User: What is the target, and where does the binder sit?

Target: GHAPKKCRICGKWFLTTNARHTKYCGGYAPGDKLHRTCRQIGNLKGREQRELADDHPLKQIYEKRLNTINRYVKRGALDSDLAEVMKKLAKDKMLRAVSNVAYAKGAYEKEMEQATLMEEAKMKSR

Starting binder: SKLLEEVKRNFAEYLQDYMDEGYNYYERTGDEKAYKEYQIDAKEMIAEFNEWLEANKEEIIAMDAQ

Predicted starting complex, target first:
């Protein structure tokens, strides 16, 4: 049967028969100038990221942050250039947390908070 | 429907975690502008979820009836 899951590209809920492994909806990505599907975009991004299991706790924090960053950009609350800096910082922090238990249990979650990450990105963009 | 209620519960937990993050940031920093952005984003999340849920609730209910 089908199960609901949230698309990692567009952030919308969708139904899938393979919830354990499916990360992307089959719909067209909003605003994509190449008219690509979320699945097409997600598969390309998967090659660029270090692959962790979908239910890995540290990865789940990272994916939640990406979804929030994208929503802020969509609403005009966050500049797209700054959003890209935030996404790079978030990925670097997740990779650090994977290899550093003290960081993972300590500062990782706070540093990944939307407002905290945004302030850090602003400082690094200056 | 069990599945429909589970979907609603999962969203409510996701939303609550986000609202708590915003409040904790405000308590820590006093940054009112950042806190208002959390509140605005939360309202948008609710609107998006309700729209999706309405569009898909019949399919979700049908899945549960199998």
């Amino acid at each position: 049967g089908h199960a609901p899951k949230k698309c990692r590209i567009c952030g919308k809920w969708f139904l899938t028969t393979n919830a354990r492994h499916t990360k992307y909806c089959g719909g067209y990505a909003p605003g994509d100038k190449l008219h690509r599907t979320c699945r097409q975009i997600g598969n390309l991004k998967g090659r660029e990221q270090r692959e962790l299991a979908d239910d890995h706790p540290l990865k789940q924090i990272y994916e939640k942050r990406l979804n929030t960053i994208n929503r802020y950009v969509k609403r005009g609350a966050l500049d797209s250039d700054l959003a890209e800096v935030m996404k790079k910082l978030a990925k670097d922090k997740m990779l650090r947390a994977v290899s550093n238990v003290a960081y993972a249990k300590g500062a990782y979650e706070k540093e990944m908070e939307q407002a905290t990450l945004m302030e850090e990105a602003k400082m690094k963009s200056r | 429907s069990k599945l429909l209620e589970e979907v609603k519960r999962n969203f409510a937990e996701y939303l609550q975690d986000y609202m708590d993050e915003g409040y904790n940031y405000y308590e820590r920093t006093g940054d009112e502008k950042a806190y208002k952005e959390y509140q605005i984003d939360a309202k948008e999340m609710i609107a998006e979820f309700n729209e999706w849920l309405e569009a898909n609730k019949e399919e979700i209910i049908a899945m549960d009836a199998q």

Expert: The target is a bacterial DUF6076 domain-containing protein. Its site combines a basic helical face (K64, R65, R71, K74, R75), the neighboring E113 to T116 stretch, and a hydrophobic strand patch (P4, W13, F14, L15). The 66-residue minibinder covers these with two helices. All structures and binding outcomes here are predictions, with no measurements behind them.

User: What does V7L/E21G do to the binder?

Expert: Predicted affinity decreases sharply, and no reliable pose emerges. V7 normally touches target P4, while E21 pairs with target R65 and hydrogen-bonds to the Q114 backbone. Glycine can do neither and may loosen the helix, though V7L could contribute.

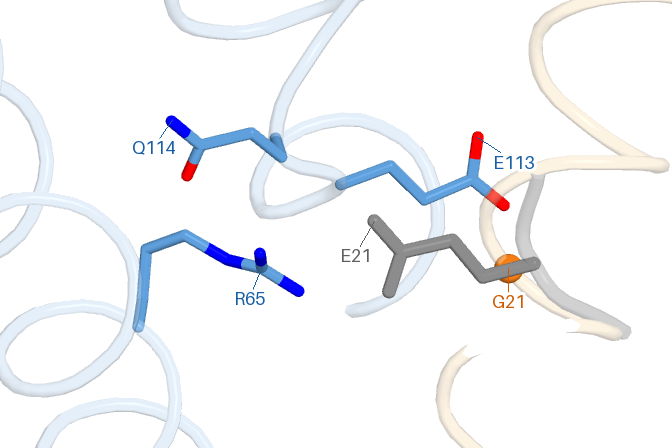
E21G is overlaid on the parent pose near target R65, E113 and Q114, with the old side chain gray, the new residue orange and target residues blue. Only one of the repeated predictions is pictured each time, with dashes for its possible hydrogen bonds; only those that persist from model to model count as bonds in the text.

User: And E37I/Y38V/I60L?

Expert: This design is predicted to bind far more weakly, with uncertain placement. In the parent sequence, E37 rests against target Y72, Y38 hydrogen-bonds to the target's Q114 and A115 backbone, and I60 grazes target L15. Valine lacks tyrosine's reach and hydroxyl, one plausible cause.

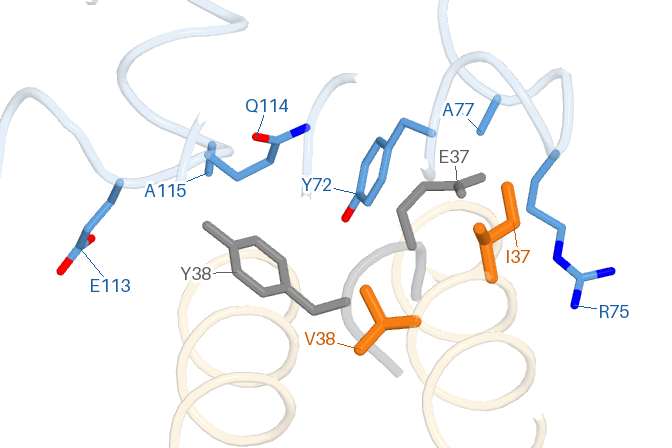
Y38V and E37I appear with target Y72, Q114 and A115.

User: What about R28Y/E44W?

Expert: It is expected to hurt badly, leaving no dependable pose. Tyrosine cannot keep R28's salt bridge to target E113, and tryptophan may be too bulky where E44 meets target R75.

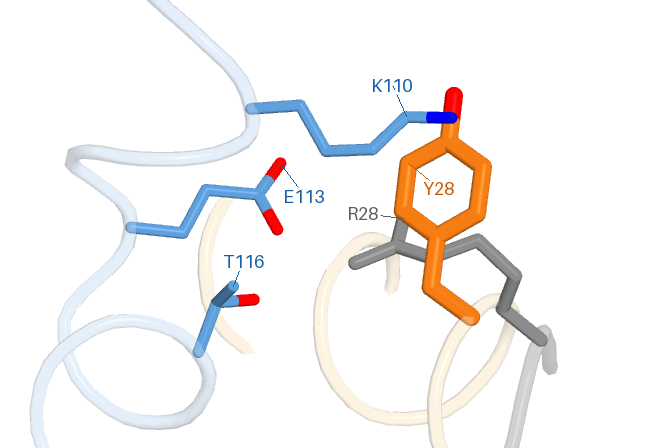
R28Y is overlaid on the parent pose beside target K110 and E113.

User: How does Y18E/A42G fare?

Expert: The pair is predicted to impair binding severely, and the pose is unresolved. Y18 lies against target T68 and hydrogen-bonds to target Y72. A42 has no stable target contact, but glycine there could destabilize the second helix.

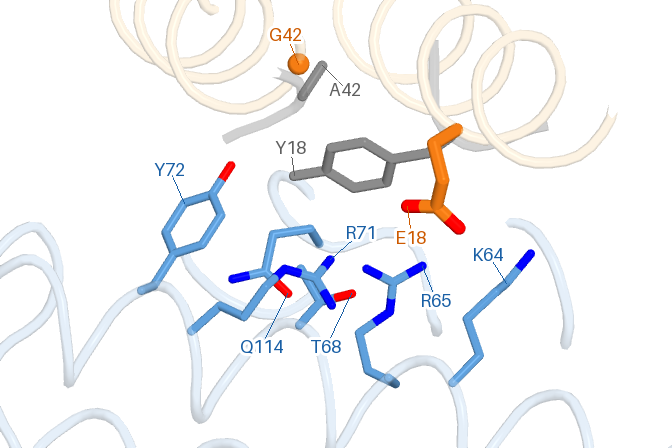
Y18E/A42G is overlaid on the parent pose near target T68, R71 and Y72.

User: What happens with E37F/D41V?

Expert: Predicted affinity decreases steeply, with no clear binding geometry. Both original acids touch target Y72, and D41 bridges target R71 and R75. Hydrophobic replacements probably leave those arginines poorly compensated.

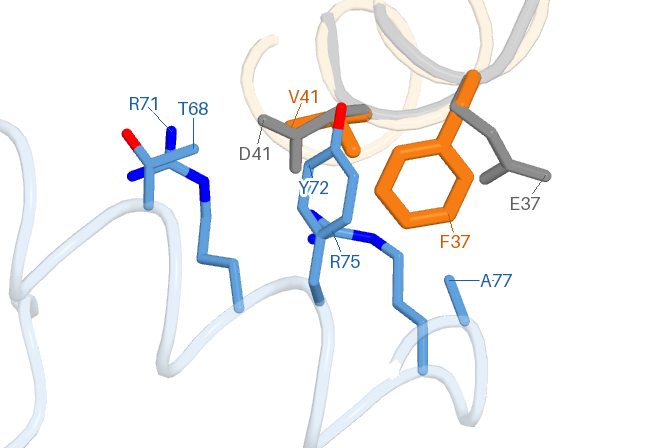
E37F/D41V is overlaid on the parent pose by target R71, Y72 and R75.

User: And Y25I/R28N/M63L?

Expert: It is predicted to bind much more weakly and cannot be placed reliably. Y25 covers target A115 and T116, R28 pairs with target E113, and M63 meets target H2 and A3. Losing the ring or the charge could explain this.

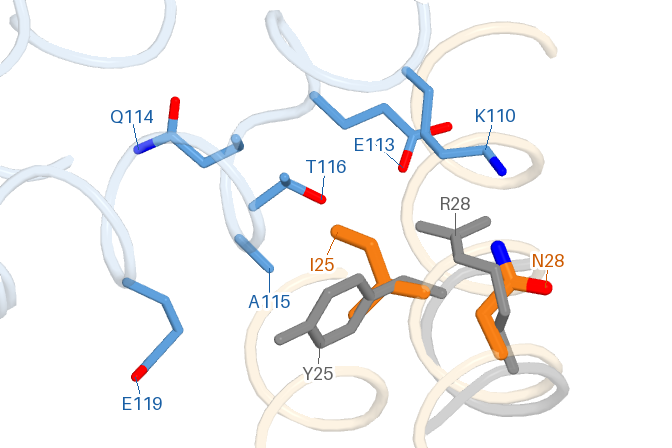
Y25I and R28N are overlaid on the parent pose near target E113, A115 and T116.

User: What does E27K/E44Q do?

Expert: It is predicted to improve binding and becomes the parent sequence. Where E44 leans on target R75, Q44 lies against target R71 and hydrogen-bonds to its backbone. An amide can donate a hydrogen bond that a carboxylate cannot, which may outweigh lost contacts with target A3 and L15. Position 27 makes no steady contact either way, but an indirect effect is possible.

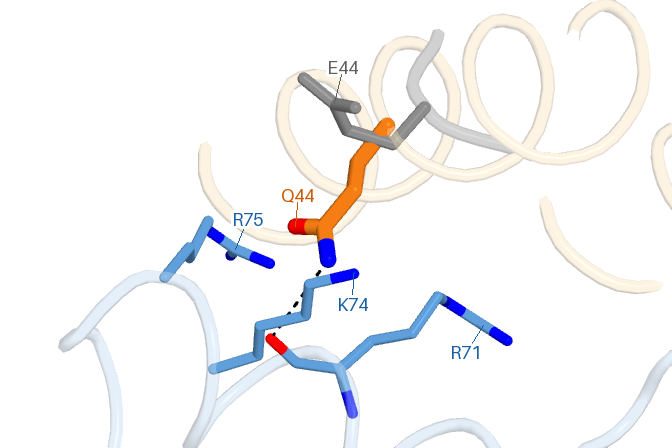
E44Q appears with target R71, K74 and R75.

User: How about D31N/I40K/K57R?

Expert: These mutations are expected to hurt greatly, and no trustworthy pose remains. Of the original residues, only I40 consistently touches the target, at R75. Lysine might repel that arginine, but the contacts do not settle the cause.

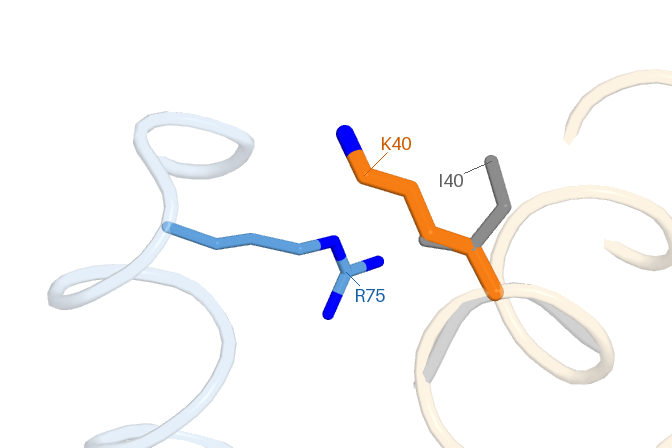
I40K is overlaid on the parent pose beside target R75.

User: And N10Q/Y18E/A34I?

Expert: Predicted affinity increases, making this the parent sequence. The pose shifts, and E18 trades tyrosine's hydrogen bond with target Y72 for one with T68, plus salt bridges to target K64 and R65. Q10 gives up N10's contact with target W13, and I34 only brushes the target. Y18E also occurs in the unfavorable Y18E/A42G, so the surrounding sequence evidently matters.

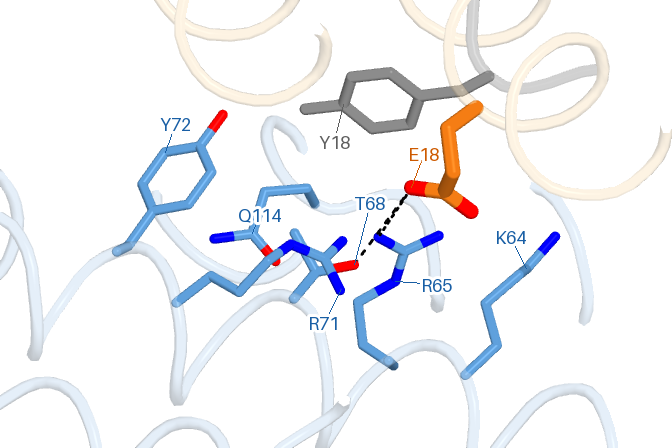
Y18E appears with target K64, R65, T68 and Y72.

User: What comes of E18D/I40K/A55E?

Expert: This design is predicted to bind more tightly and takes over as the parent sequence. The shorter D18 pairs with target R71 instead of K64 and R65, while binder D17 picks up K64, perhaps spreading charge more usefully. Binder V7 and Y14 gain contact with target W13. K40 still lies against target R75, so lysine is tolerable here, and E55 has no steady partner.

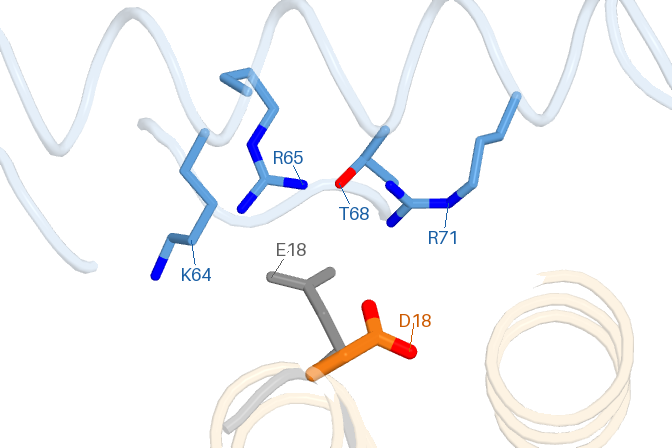
E18D appears with target K64, R65 and R71.

User: What about Q10E/D20G/Q44E?

Expert: Predicted affinity decreases greatly. E44 forms a salt bridge with target R75 but loses glutamine's bond to the R71 backbone, and binder D18 also loses R71. Neither E10 nor G20 holds a target contact, though glycine may weaken the helix.

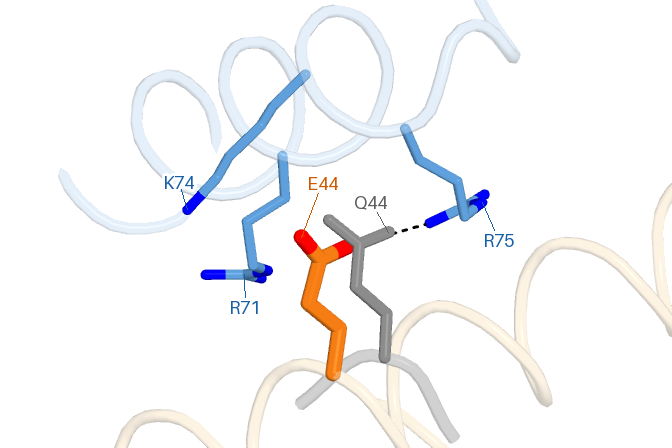
Q44E appears with target R71, K74 and R75.

User: And D31N/K40I/Q44E?

Expert: It is predicted to impair binding strongly. Position 31 still has no stable partner, and I40 keeps the contact with target R75. E44 again swaps the target R71 backbone bond for an R75 salt bridge, suggesting that charge pairing is a poor substitute here.

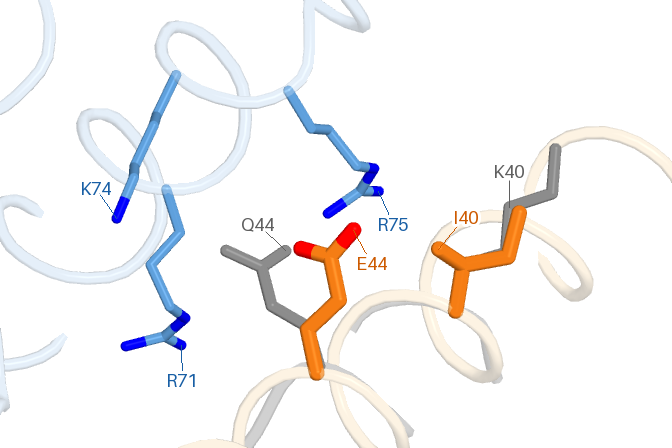
Q44E and K40I appear with target R71, K74 and R75.

User: How does Q44R/F49Y/E59M do?

Expert: It is expected to hurt considerably. R44 loses glutamine's hydrogen bonds and only skims target K74 and R75, plausibly through repulsion. Y49 retains little of phenylalanine's contact with target W13, while M59 stays on target L15.

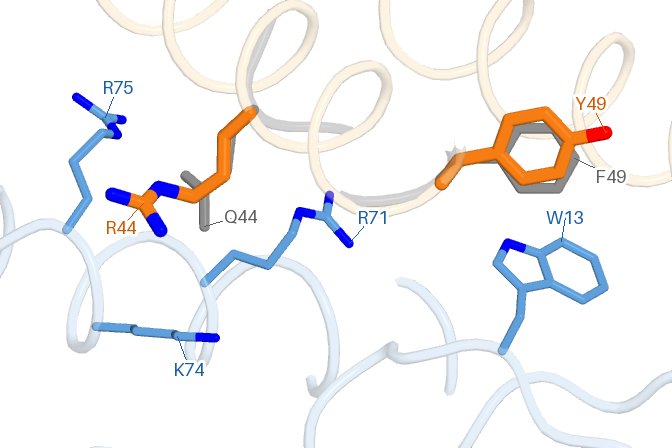
Q44R and F49Y appear with target W13, R71, K74 and R75.

User: What does E21W/R28K do?

Expert: The design is predicted to bind far more weakly, without a settled pose. Tryptophan cannot replace E21's salt bridges to target K64 and R65. Lysine keeps R28's charge but may reach target E113 less well.

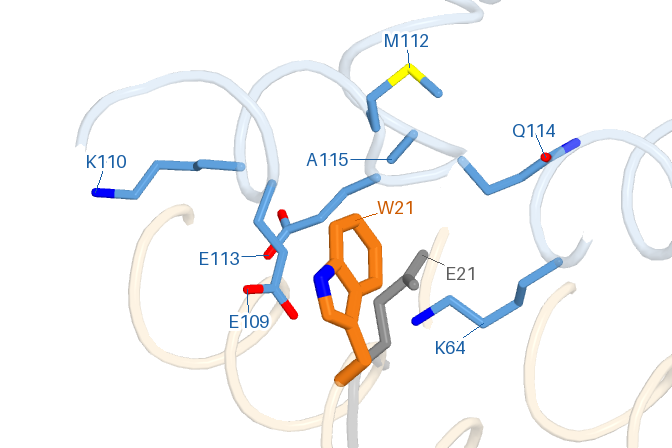
E21W is overlaid on the parent pose near target K64, E113 and Q114.

User: And Y14M/D41L?

Expert: Predicted affinity decreases sharply, and placement is uncertain. Methionine removes the ring lying against target K6 and W13, while leucine removes the acid bridging target R71 and R75. Either loss could be responsible.

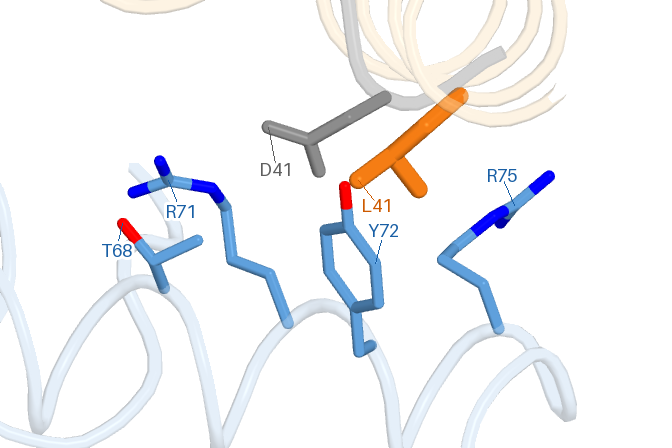
D41L appears with target R71, Y72 and R75.

User: How about Q10A/Q44I/M63R?

Expert: Together they are predicted to impair binding substantially. I44 touches target R75 but cannot make glutamine's side-chain hydrogen bonds. A10 gains target P4 and R63 hydrogen-bonds to target H2, yet binder L3 and V7 both lose P4.

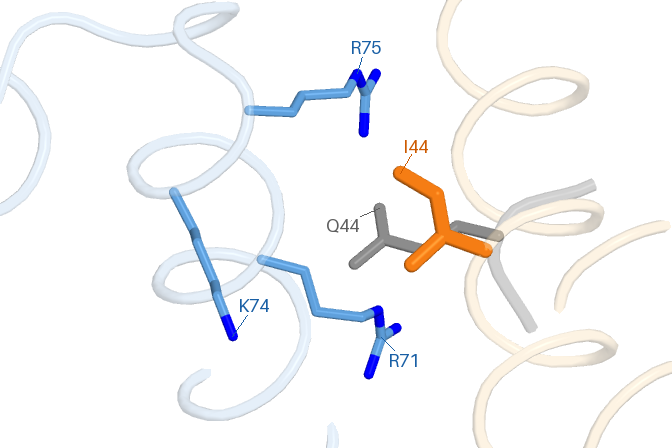
Q44I appears with target R71, K74 and R75.

User: What happens with F11L/K40M/F49V?

Expert: It is predicted to bind much more weakly. L11 and M40 preserve contacts with target W13 and R75, respectively. However, V49 no longer reaches W13, binder V7 also loses it, and binder W52 loses target P4, suggesting a loosened hydrophobic cluster.

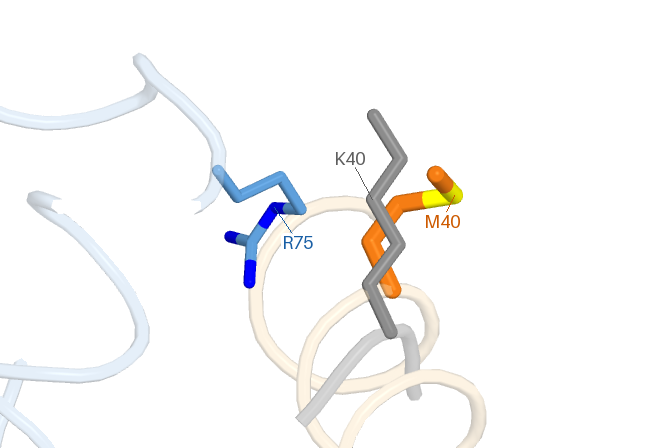
K40M appears beside target R75.

User: Which design is best overall?

Expert: The one carrying N10Q/Y18D/E27K/A34I/I40K/E44Q/A55E, which has a confidently modelled interface and is predicted to bind far more tightly than the start.

Final binder: SKLLEEVKRQFAEYLQDDMDEGYNYYKRTGDEKIYKEYQKDAKQMIAEFNEWLEENKEEIIAMDAQ

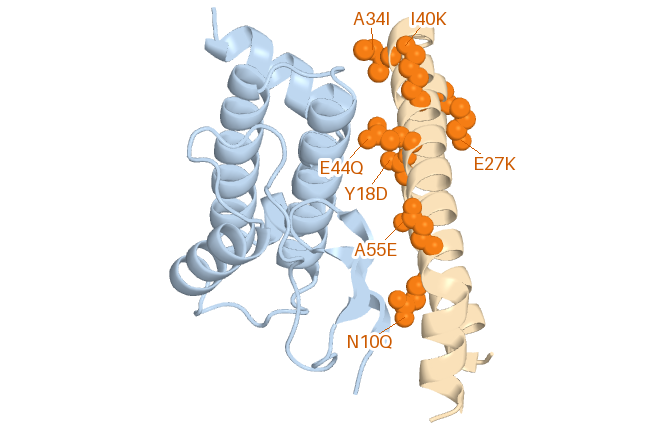
The whole final complex shows the target in pale blue, the binder in pale orange and side chains differing from the start as orange spheres.

User: What does this target want from a binder?

Expert: The predictions favor acids facing its basic helical surface: binder D17 and E21 at target K64, E21 also at R65, D18 and D41 at target R71, E37 and D41 at target R75, and E48 at target K74. At binder position 44 they favor neutral glutamine, which hydrogen-bonds to the target backbone.

They also favor hydrophobic cover around target P4 and W13 from binder L3, V7, F11, Y14, F49 and W52. Binder Y25 and Y38 cover target A115, while binder R28 pairs with target E113.

Because the mutations come in groups, individual roles remain inferences. Still, the predictions argue against removing the acids at binder 21 and 41, replacing R28 or Q44, altering the interface aromatics at 14, 25, 38 and 49, or introducing glycine into the helices.